Designing a minibinder against a Hyphomicrobiales histidine kinase

A tryptophan on a strand, next to a proline, was the most distinctive residue of this site on a histidine kinase from Hyphomicrobiales. Around it lay nonpolar side chains, bordered by lysines and arginines. All structures and binding effects described here were computed, and none was measured.

Target sequence: MLRHTLSSALVATGLMIGVAHAFEMGTRDEAVVMVQRVQERFRSAGEEATFKAVNIKEFNDHDLYPFICDFSGVVVGNGGFPALVGKNLISLRDQDGRHLTQEMISIAKGPGSGWITYKWPNPQTRKMEEKSAYIERMGDYLVGVGIYPRKH

Starting binder, 94 residues: DEDEEIEEKIEDLIELIKELVEIVKSSEEDEDDEEVSEEEKEDLELFIEYLLNTLKTIVGKSENYTLEELGEDPHTRYRFRITKGDNSVIIEIN

This is the structural model for those sequences.
Amino acid sequence: MLRHTLSSALVATGLMIGVAHAFEMGTRDEAVVMVQRVQERFRSAGEEATFKAVNIKEFNDHDLYPFICDFSGVVVGNGGFPALVGKNLISLRDQDGRHLTQEMISIAKGPGSGWITYKWPNPQTRKMEEKSAYIERMGDYLVGVGIYPRKH
Amino acid sequence: DEDEEIEEKIEDLIELIKELVEIVKSSEEDEDDEEVSEEEKEDLELFIEYLLNTLKTIVGKSENYTLEELGEDPHTRYRFRITKGDNSVIIEIN
């Protein structure tokens, strides 16, 4: 006697799971991947090369761009708004009163990574939109990449 | 516990807005400014609008500041007066 009576149901279950994931390529996954690419540049080439690469939009992809600030709130990299480099955003609040820069610093210095949601201008739509950003600590900095809501 | 912090944030935001407005003004006067492209200028103006909206909200919560929109000059895109006691600051871009 062999255990071949159980074969069909198990295979069908695995196939259905695989199909469900095939069309759900999330922008959140792309944001995490972009943060990791910036981290790899930081480890391999150091901070100066990394900030320059971010600021000349080397990592930018569609509406995704990385941003970097130090723990005092000074911007050292921003692929969406490069003119902000050198500006201190520690006092920034969004339209909903969220202390976005302070919260990002808390994420980086506390758990080391996490997600934050805040209102931010979308440079492609020119509108103030809700943005969800993945934040990671990167040495004495934080790095983030955010996503804007998908259009329907 | 945020009253002193709110007033410091107002002053910080005013200073940031003034710096960004100066970047926009200088790029308009110097066509060869490599630091700010036309696309970056438009993005910076969008960010100035964002900061002004935030500033209006925060000033509305402060007892020591008042904000007055001065928006009927056809040559001025952003014009606000913010007053604390005897001191005032006009934020404008032409």

The binder met the target with two helices. The first ran past the target loop bearing K87, S91 and R93. The second lay across the target's F81, L84, W120, P121 and M128. Each step made swaps in the binder and was compared with the reference, meaning the best design up to that point. Below, the partners named for a binder residue always belong to the target.

Step 1 made E42R and F47M in the second helix. E42 had formed a backbone hydrogen bond with R126, and F47 had rested against L84, L89 and W120. The pair was predicted to improve binding and became the reference. R42 kept the hydrogen bond and also leaned on R126. M47 gave up L89 but reached F81 and P121, while the binder lost some packing against K87 and R93. Flexible methionine may have fitted this nonpolar hollow better than a rigid ring, although neither swap was tested alone.

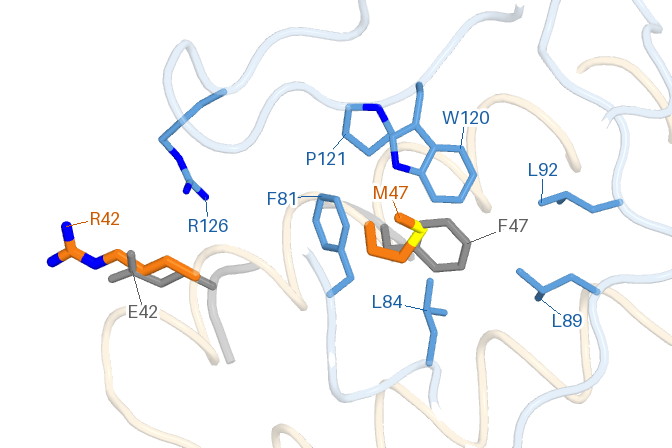
F47M and E42R near target F81, L84, W120, P121 and R126, with old side chains in gray, new ones in orange and target residues in blue. Each close-up shows one of several predicted models, with close polar atoms joined by dashes; the description keeps to bonds found in a majority of the models.

Step 2 combined R42E with T54L. R42 had lain against R126, and T54, further along the second helix, had hydrogen-bonded to the backbone of R93. Predicted affinity was essentially unchanged, so the reference stood. E42 retained the backbone bond to R126, while L54 exchanged the threonine's bond for contact with L92, D94 and Q95, perhaps an even trade.

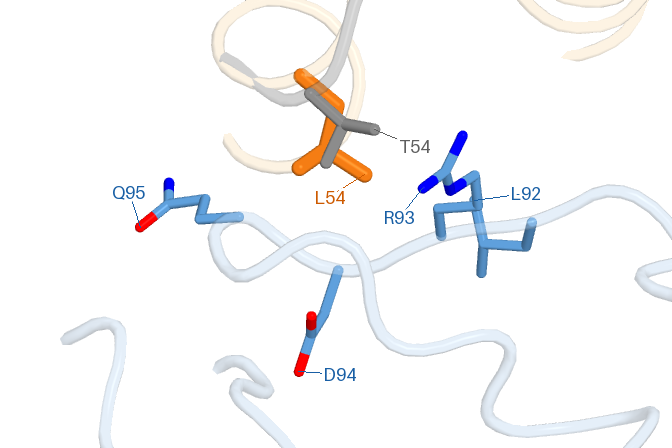
T54L beside target L92, R93, D94 and Q95.

Step 3 tried E2A and L20K in the first helix. E2 had no lasting partner, and L20 had only brushed A83, L84 and K87. The variant scored far below the reference and could not be placed reliably on the target. A lysine at 20 would bring charge close to nonpolar residues and to the positive K87, or might disturb the binder's own packing, but these remained guesses.

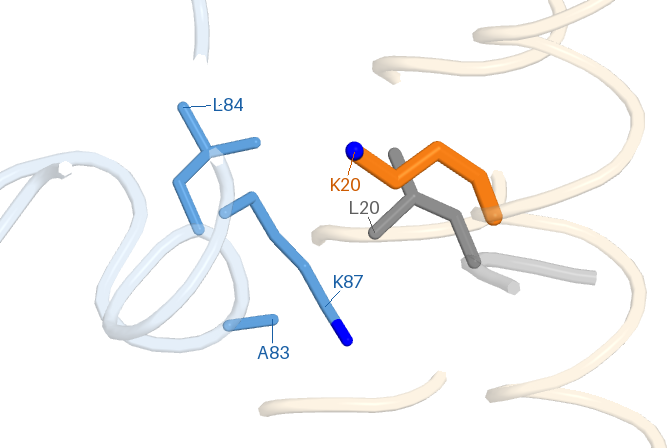
L20K near target A83, L84 and K87.

Step 4 made M47I and E49K in the second helix. M47 had nestled among F81, L84, W120 and P121, and E49 had touched M128. The modelled interaction got much weaker. I47 reached only F81 and L84, K49 found no steady partner, and the binder's hydrogen bonds to S91, R126 and K119 disappeared. Isoleucine branches close to the backbone and may have lacked the reach for W120, though the charge reversal at 49 could also have contributed.

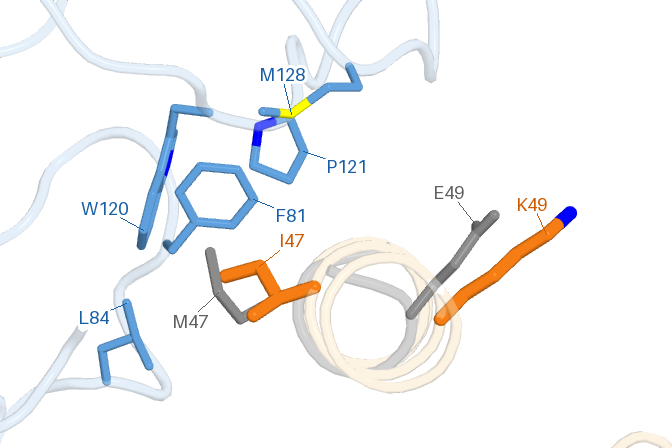
M47I and E49K with target F81, L84, W120, P121 and M128.

Step 5 paired K9Y with T54L. K9, in the first helix, had hydrogen-bonded to H99 but sat against the like-charged R93, whose backbone was bonded to T54. This design was predicted to bind more tightly, and both swaps entered the reference. Y9 lay along S91, L92 and R93 and bonded to the R93 backbone. L54 met D94 and Q95, and the binder's L46 gained F81. Tyrosine probably relieved repulsion while supplying a broad ring and a polar tip. Since T54L had brought no gain in step 2, K9Y was the likelier cause, though it was not isolated.

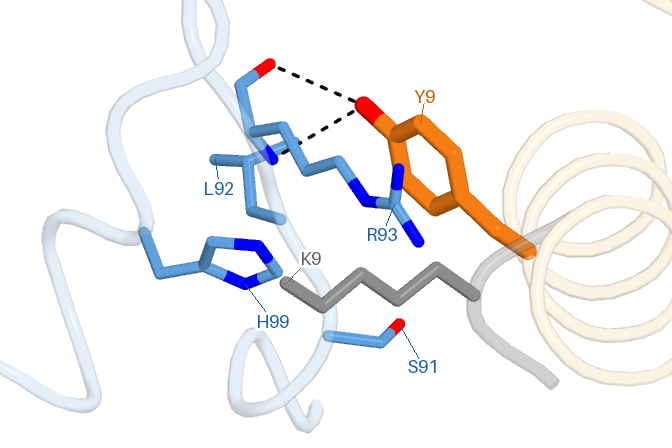
K9Y beside target S91, L92, R93 and H99.

Step 6 tested R42E and D43E. R42 had a backbone bond to R126 despite their like charges, and D43 had touched F81 and formed a salt bridge with R126. The variant scored level with the reference and was not kept. E42 now bridged to R126, while E43 stayed against F81 and turned to K57, as did the binder's E39. Rearranging these probably exposed charge pairs seemed to offer little net benefit.

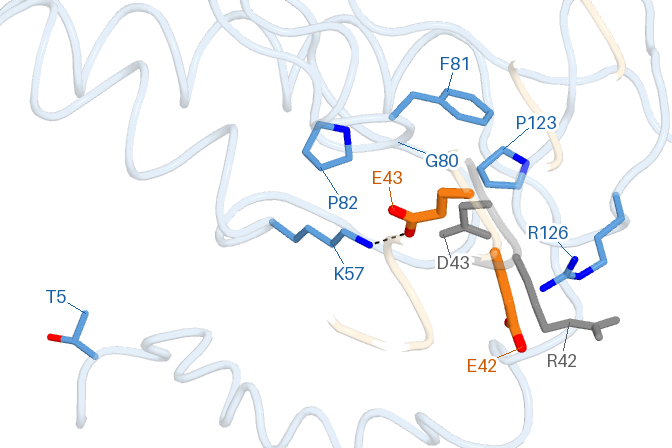
D43E and R42E near target K57, F81 and R126.

Step 7 introduced L16D and D43Q. L16, in the first helix, had rested against K87, and D43 had engaged F81 and R126. Predicted affinity decreased sharply. D16 hardly reached K87, Q43 made only glancing contacts around F81, and hydrogen bonds from the binder to S91 and R126 were lost. Aspartate offers little surface for the carbon stem of a lysine, and glutamine cannot form a salt bridge, so either swap could have been responsible.

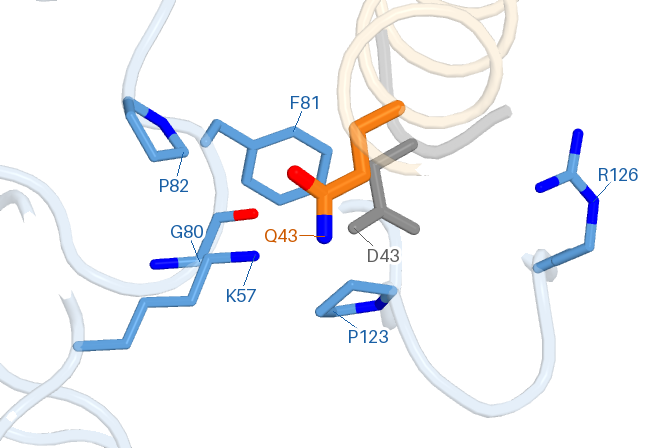
D43Q among target K57, G80, F81, P82, P123 and R126.

Step 8 joined E34S to D43E. E34 sat in a binder loop without a steady partner, while D43 contacted F81 and R126. Predicted binding held steady, and the reference remained. S34 was equally unengaged, and E43 again kept F81 and paired with K57. An acid of either length apparently suited position 43.

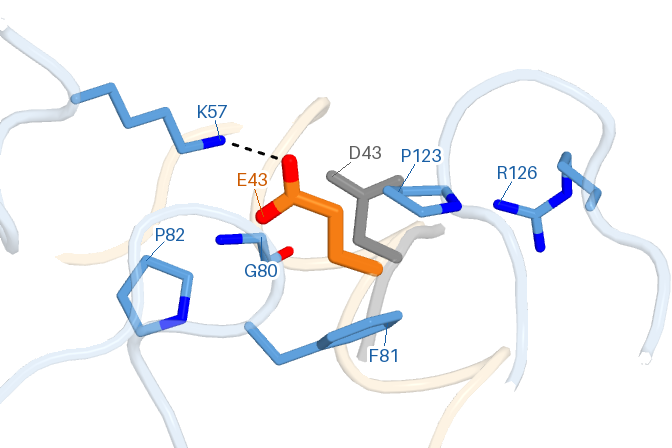
D43E with target K57, F81 and R126.

Step 9 made R42E and N53Q in the second helix. R42 had bonded to R126 through the backbone, and N53 had no persistent contact. The modelled interaction was about as strong as before, and neither swap was retained. E42 preserved the backbone bond, and the longer Q53 hydrogen-bonded to Q95. Such a bond may earn little when water can satisfy both partners.

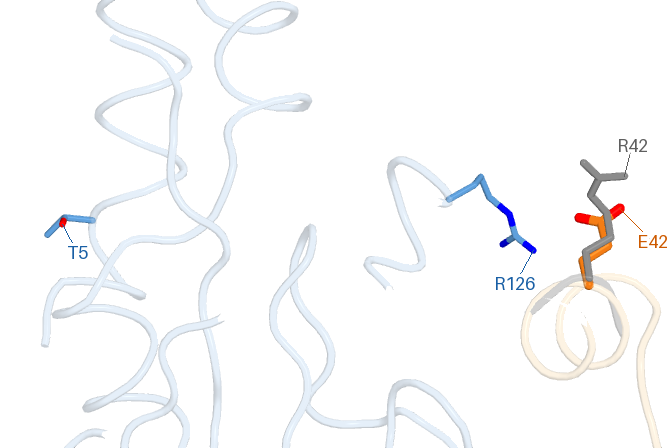
R42E near target T5 and R126.

Step 10 combined E19D with D43E. E19, in the first helix, had lain against K87 in a salt bridge, and D43 had contacted F81 and R126. The result scored about the same as the reference, which stayed. The shorter D19 only grazed K87, E43 and the binder's E39 paired with K57, and some packing against A83 and K119 was lost. The K87 bridge appeared dispensable, unless the new pairs compensated.

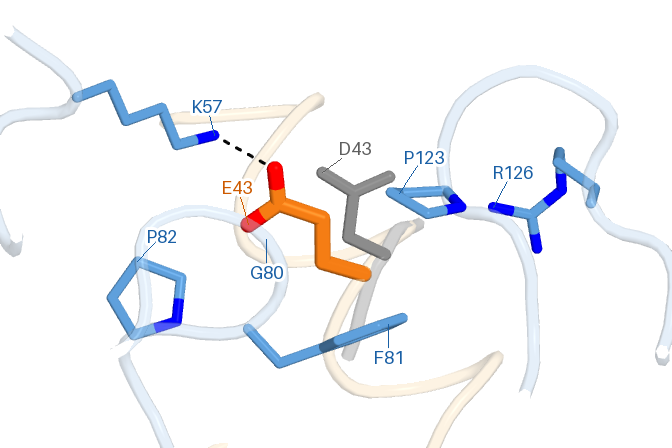
D43E near target K57, F81, P82 and R126.

Step 11 tried R42D and Y50I. R42 had adjoined R126. Y50, in the second helix, had covered K119, W120, P121 and M128 and hydrogen-bonded to the K119 backbone. The swaps were predicted to impair binding severely, and no dependable bound arrangement emerged. Isoleucine has neither the ring nor the hydroxyl of tyrosine. With glutamate already tolerated at 42, Y50I was the stronger suspect, although aspartate is also less favorable in a helix.

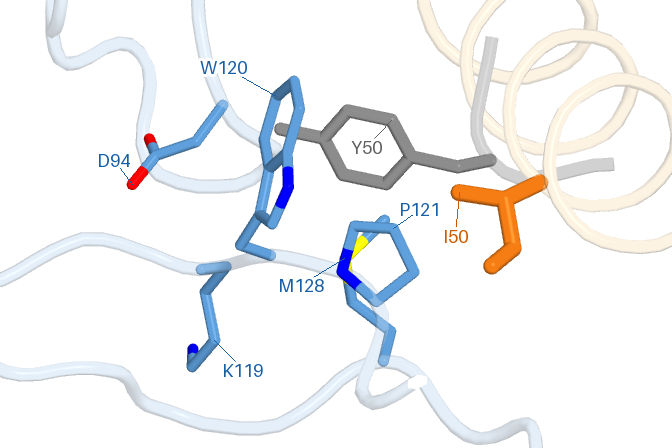
Y50I beside target D94, K119, W120, P121 and M128.

Step 12 made E40A and L51Q in the second helix. E40 had skimmed K57 and P82, and L51 had lightly touched L92. Predicted affinity decreased steeply, and the binder's placement became uncertain. Such faint contacts did not explain the loss. Possibly L51 supported the binder's own core, where a polar glutamine would fit poorly.

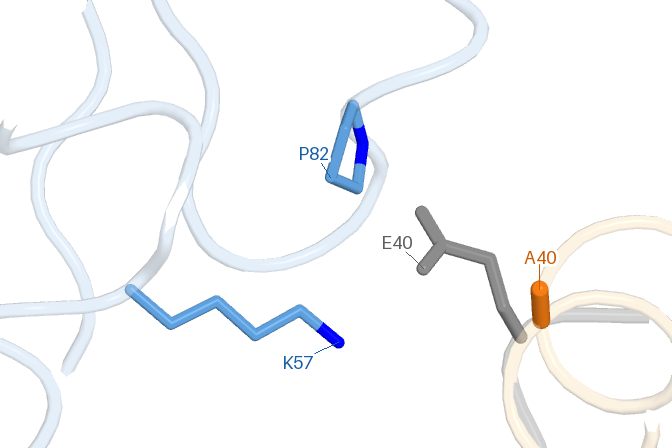
E40A near target K57 and P82, with the variant overlaid on the earlier design's pose.

Step 13 tested Y9A and L46W. Y9 had lined S91, L92 and R93, and L46, in the second helix, had fitted among F81, P121, R126 and M128. This variant was predicted to bind far more weakly. A9 scarcely met S91, and W46 retained only P121 and R126. The binder's M47 also lost L84, and E49 lost M128. Alanine probably left a gap while tryptophan wedged the helix away, but their shares could not be separated.

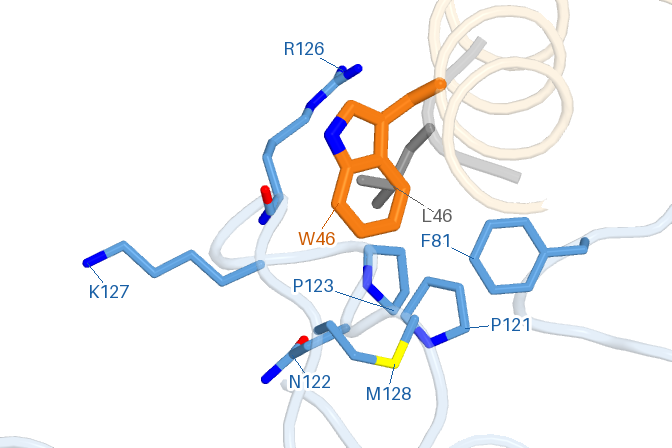
L46W among target F81, P121, R126 and M128.

Step 14 paired D12A with E40Y. D12, in the first helix, had hydrogen-bonded to S91, and E40 had lain just within reach of K57 and P82. Predicted affinity hardly moved, leaving the reference in place. A12 had no regular partner, Y40 settled against P82 and A83, and the binder's E39 bridged to K57. The changes may have cancelled, or each may have mattered little.

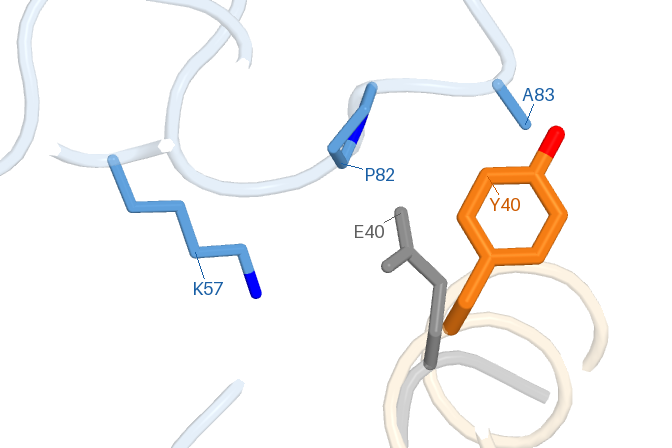
E40Y beside target K57, P82 and A83.

Step 15 shortened two side chains with L16V and E19D. Both originals had touched K87, with E19 forming a salt bridge. The design scored on a par with the reference and was set aside. V16 and D19 both still met K87, and this time the aspartate kept the bridge. Preserving nonpolar character at 16 and charge at 19 was apparently sufficient.

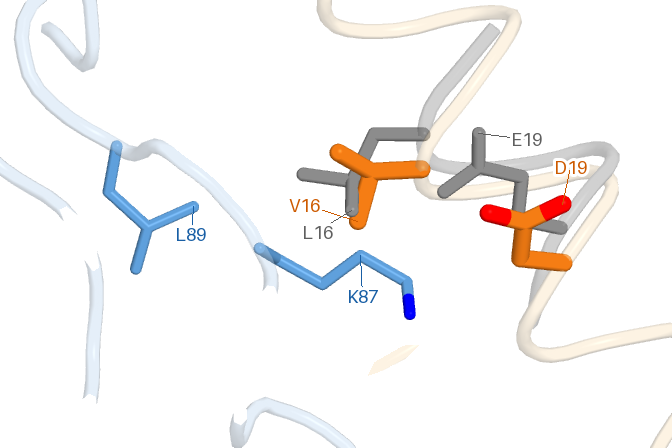
L16V and E19D with target K87 and L89.

Step 16 made E39I and D43E in the second helix. E39 had no stable partner in the reference, and D43 had contacted F81 and R126. The modelled interaction was neither clearly stronger nor weaker, so the reference held. I39 merely brushed K57, while E43 bridged to it and stayed against F81. The E39 bridge seen in earlier variants thus seemed to count for little.

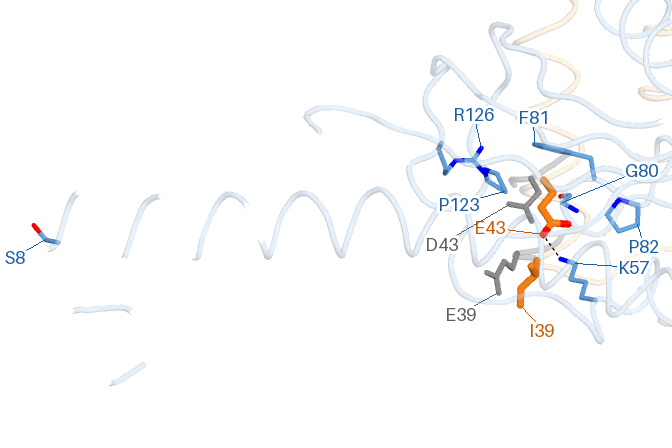
D43E and E39I near target K57, F81 and R126.

Step 17 combined L16M with M47A. L16 had leaned on K87, and M47 had filled the space among F81, L84, W120 and P121. The variant scored far below the reference, with no trustworthy position on the target. Alanine would leave that hollow largely empty, a likelier cause than exchanging one nonpolar residue for another at 16, though the two were not separated.

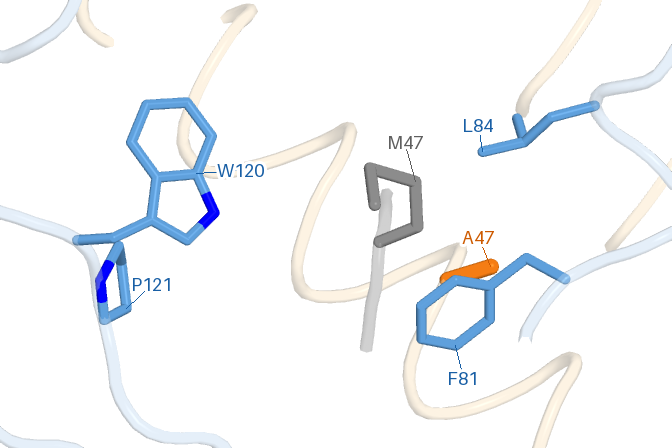
M47A with target F81, L84, W120 and P121.

The best design overall came from step 5 and carried K9Y, E42R, F47M and T54L. It scored far above the starting binder, and its interface was predicted with confidence.

Final binder: DEDEEIEEYIEDLIELIKELVEIVKSSEEDEDDEEVSEEEKRDLELMIEYLLNLLKTIVGKSENYTLEELGEDPHTRYRFRITKGDNSVIIEIN

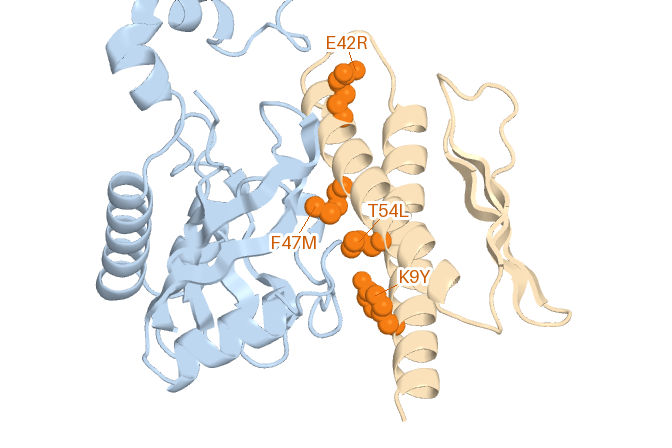
The final complex, with the target in pale blue, the binder in pale orange and side chains that differ from the start as orange spheres.

The predictions favored a binder whose second helix fitted closely over the target's F81, L84, W120, P121 and M128. That meant leucine at binder position 46, a long, flexible methionine at 47, and tyrosine at 50 to cover W120 and bond to the K119 backbone. On the first helix, they favored tyrosine over lysine at 9, beside the target's R93, and leucine or valine at 16, against K87. Position 43 accepted either acid, paired with the target's R126 or K57, while 19, 39, 40, 42, 53 and 54 showed some latitude.

Because every swap came with a partner, the cautions were inferences. The predictions argued against bulk at 46, short or branched replacements at 47 and 50, and alanine at 9. They also disfavored variants that removed the charge at 43, reversed it at 49, or put polar residues in place of the leucines at 16, 20 and 51. Extra salt bridges and hydrogen bonds around the rim brought no clear predicted gain.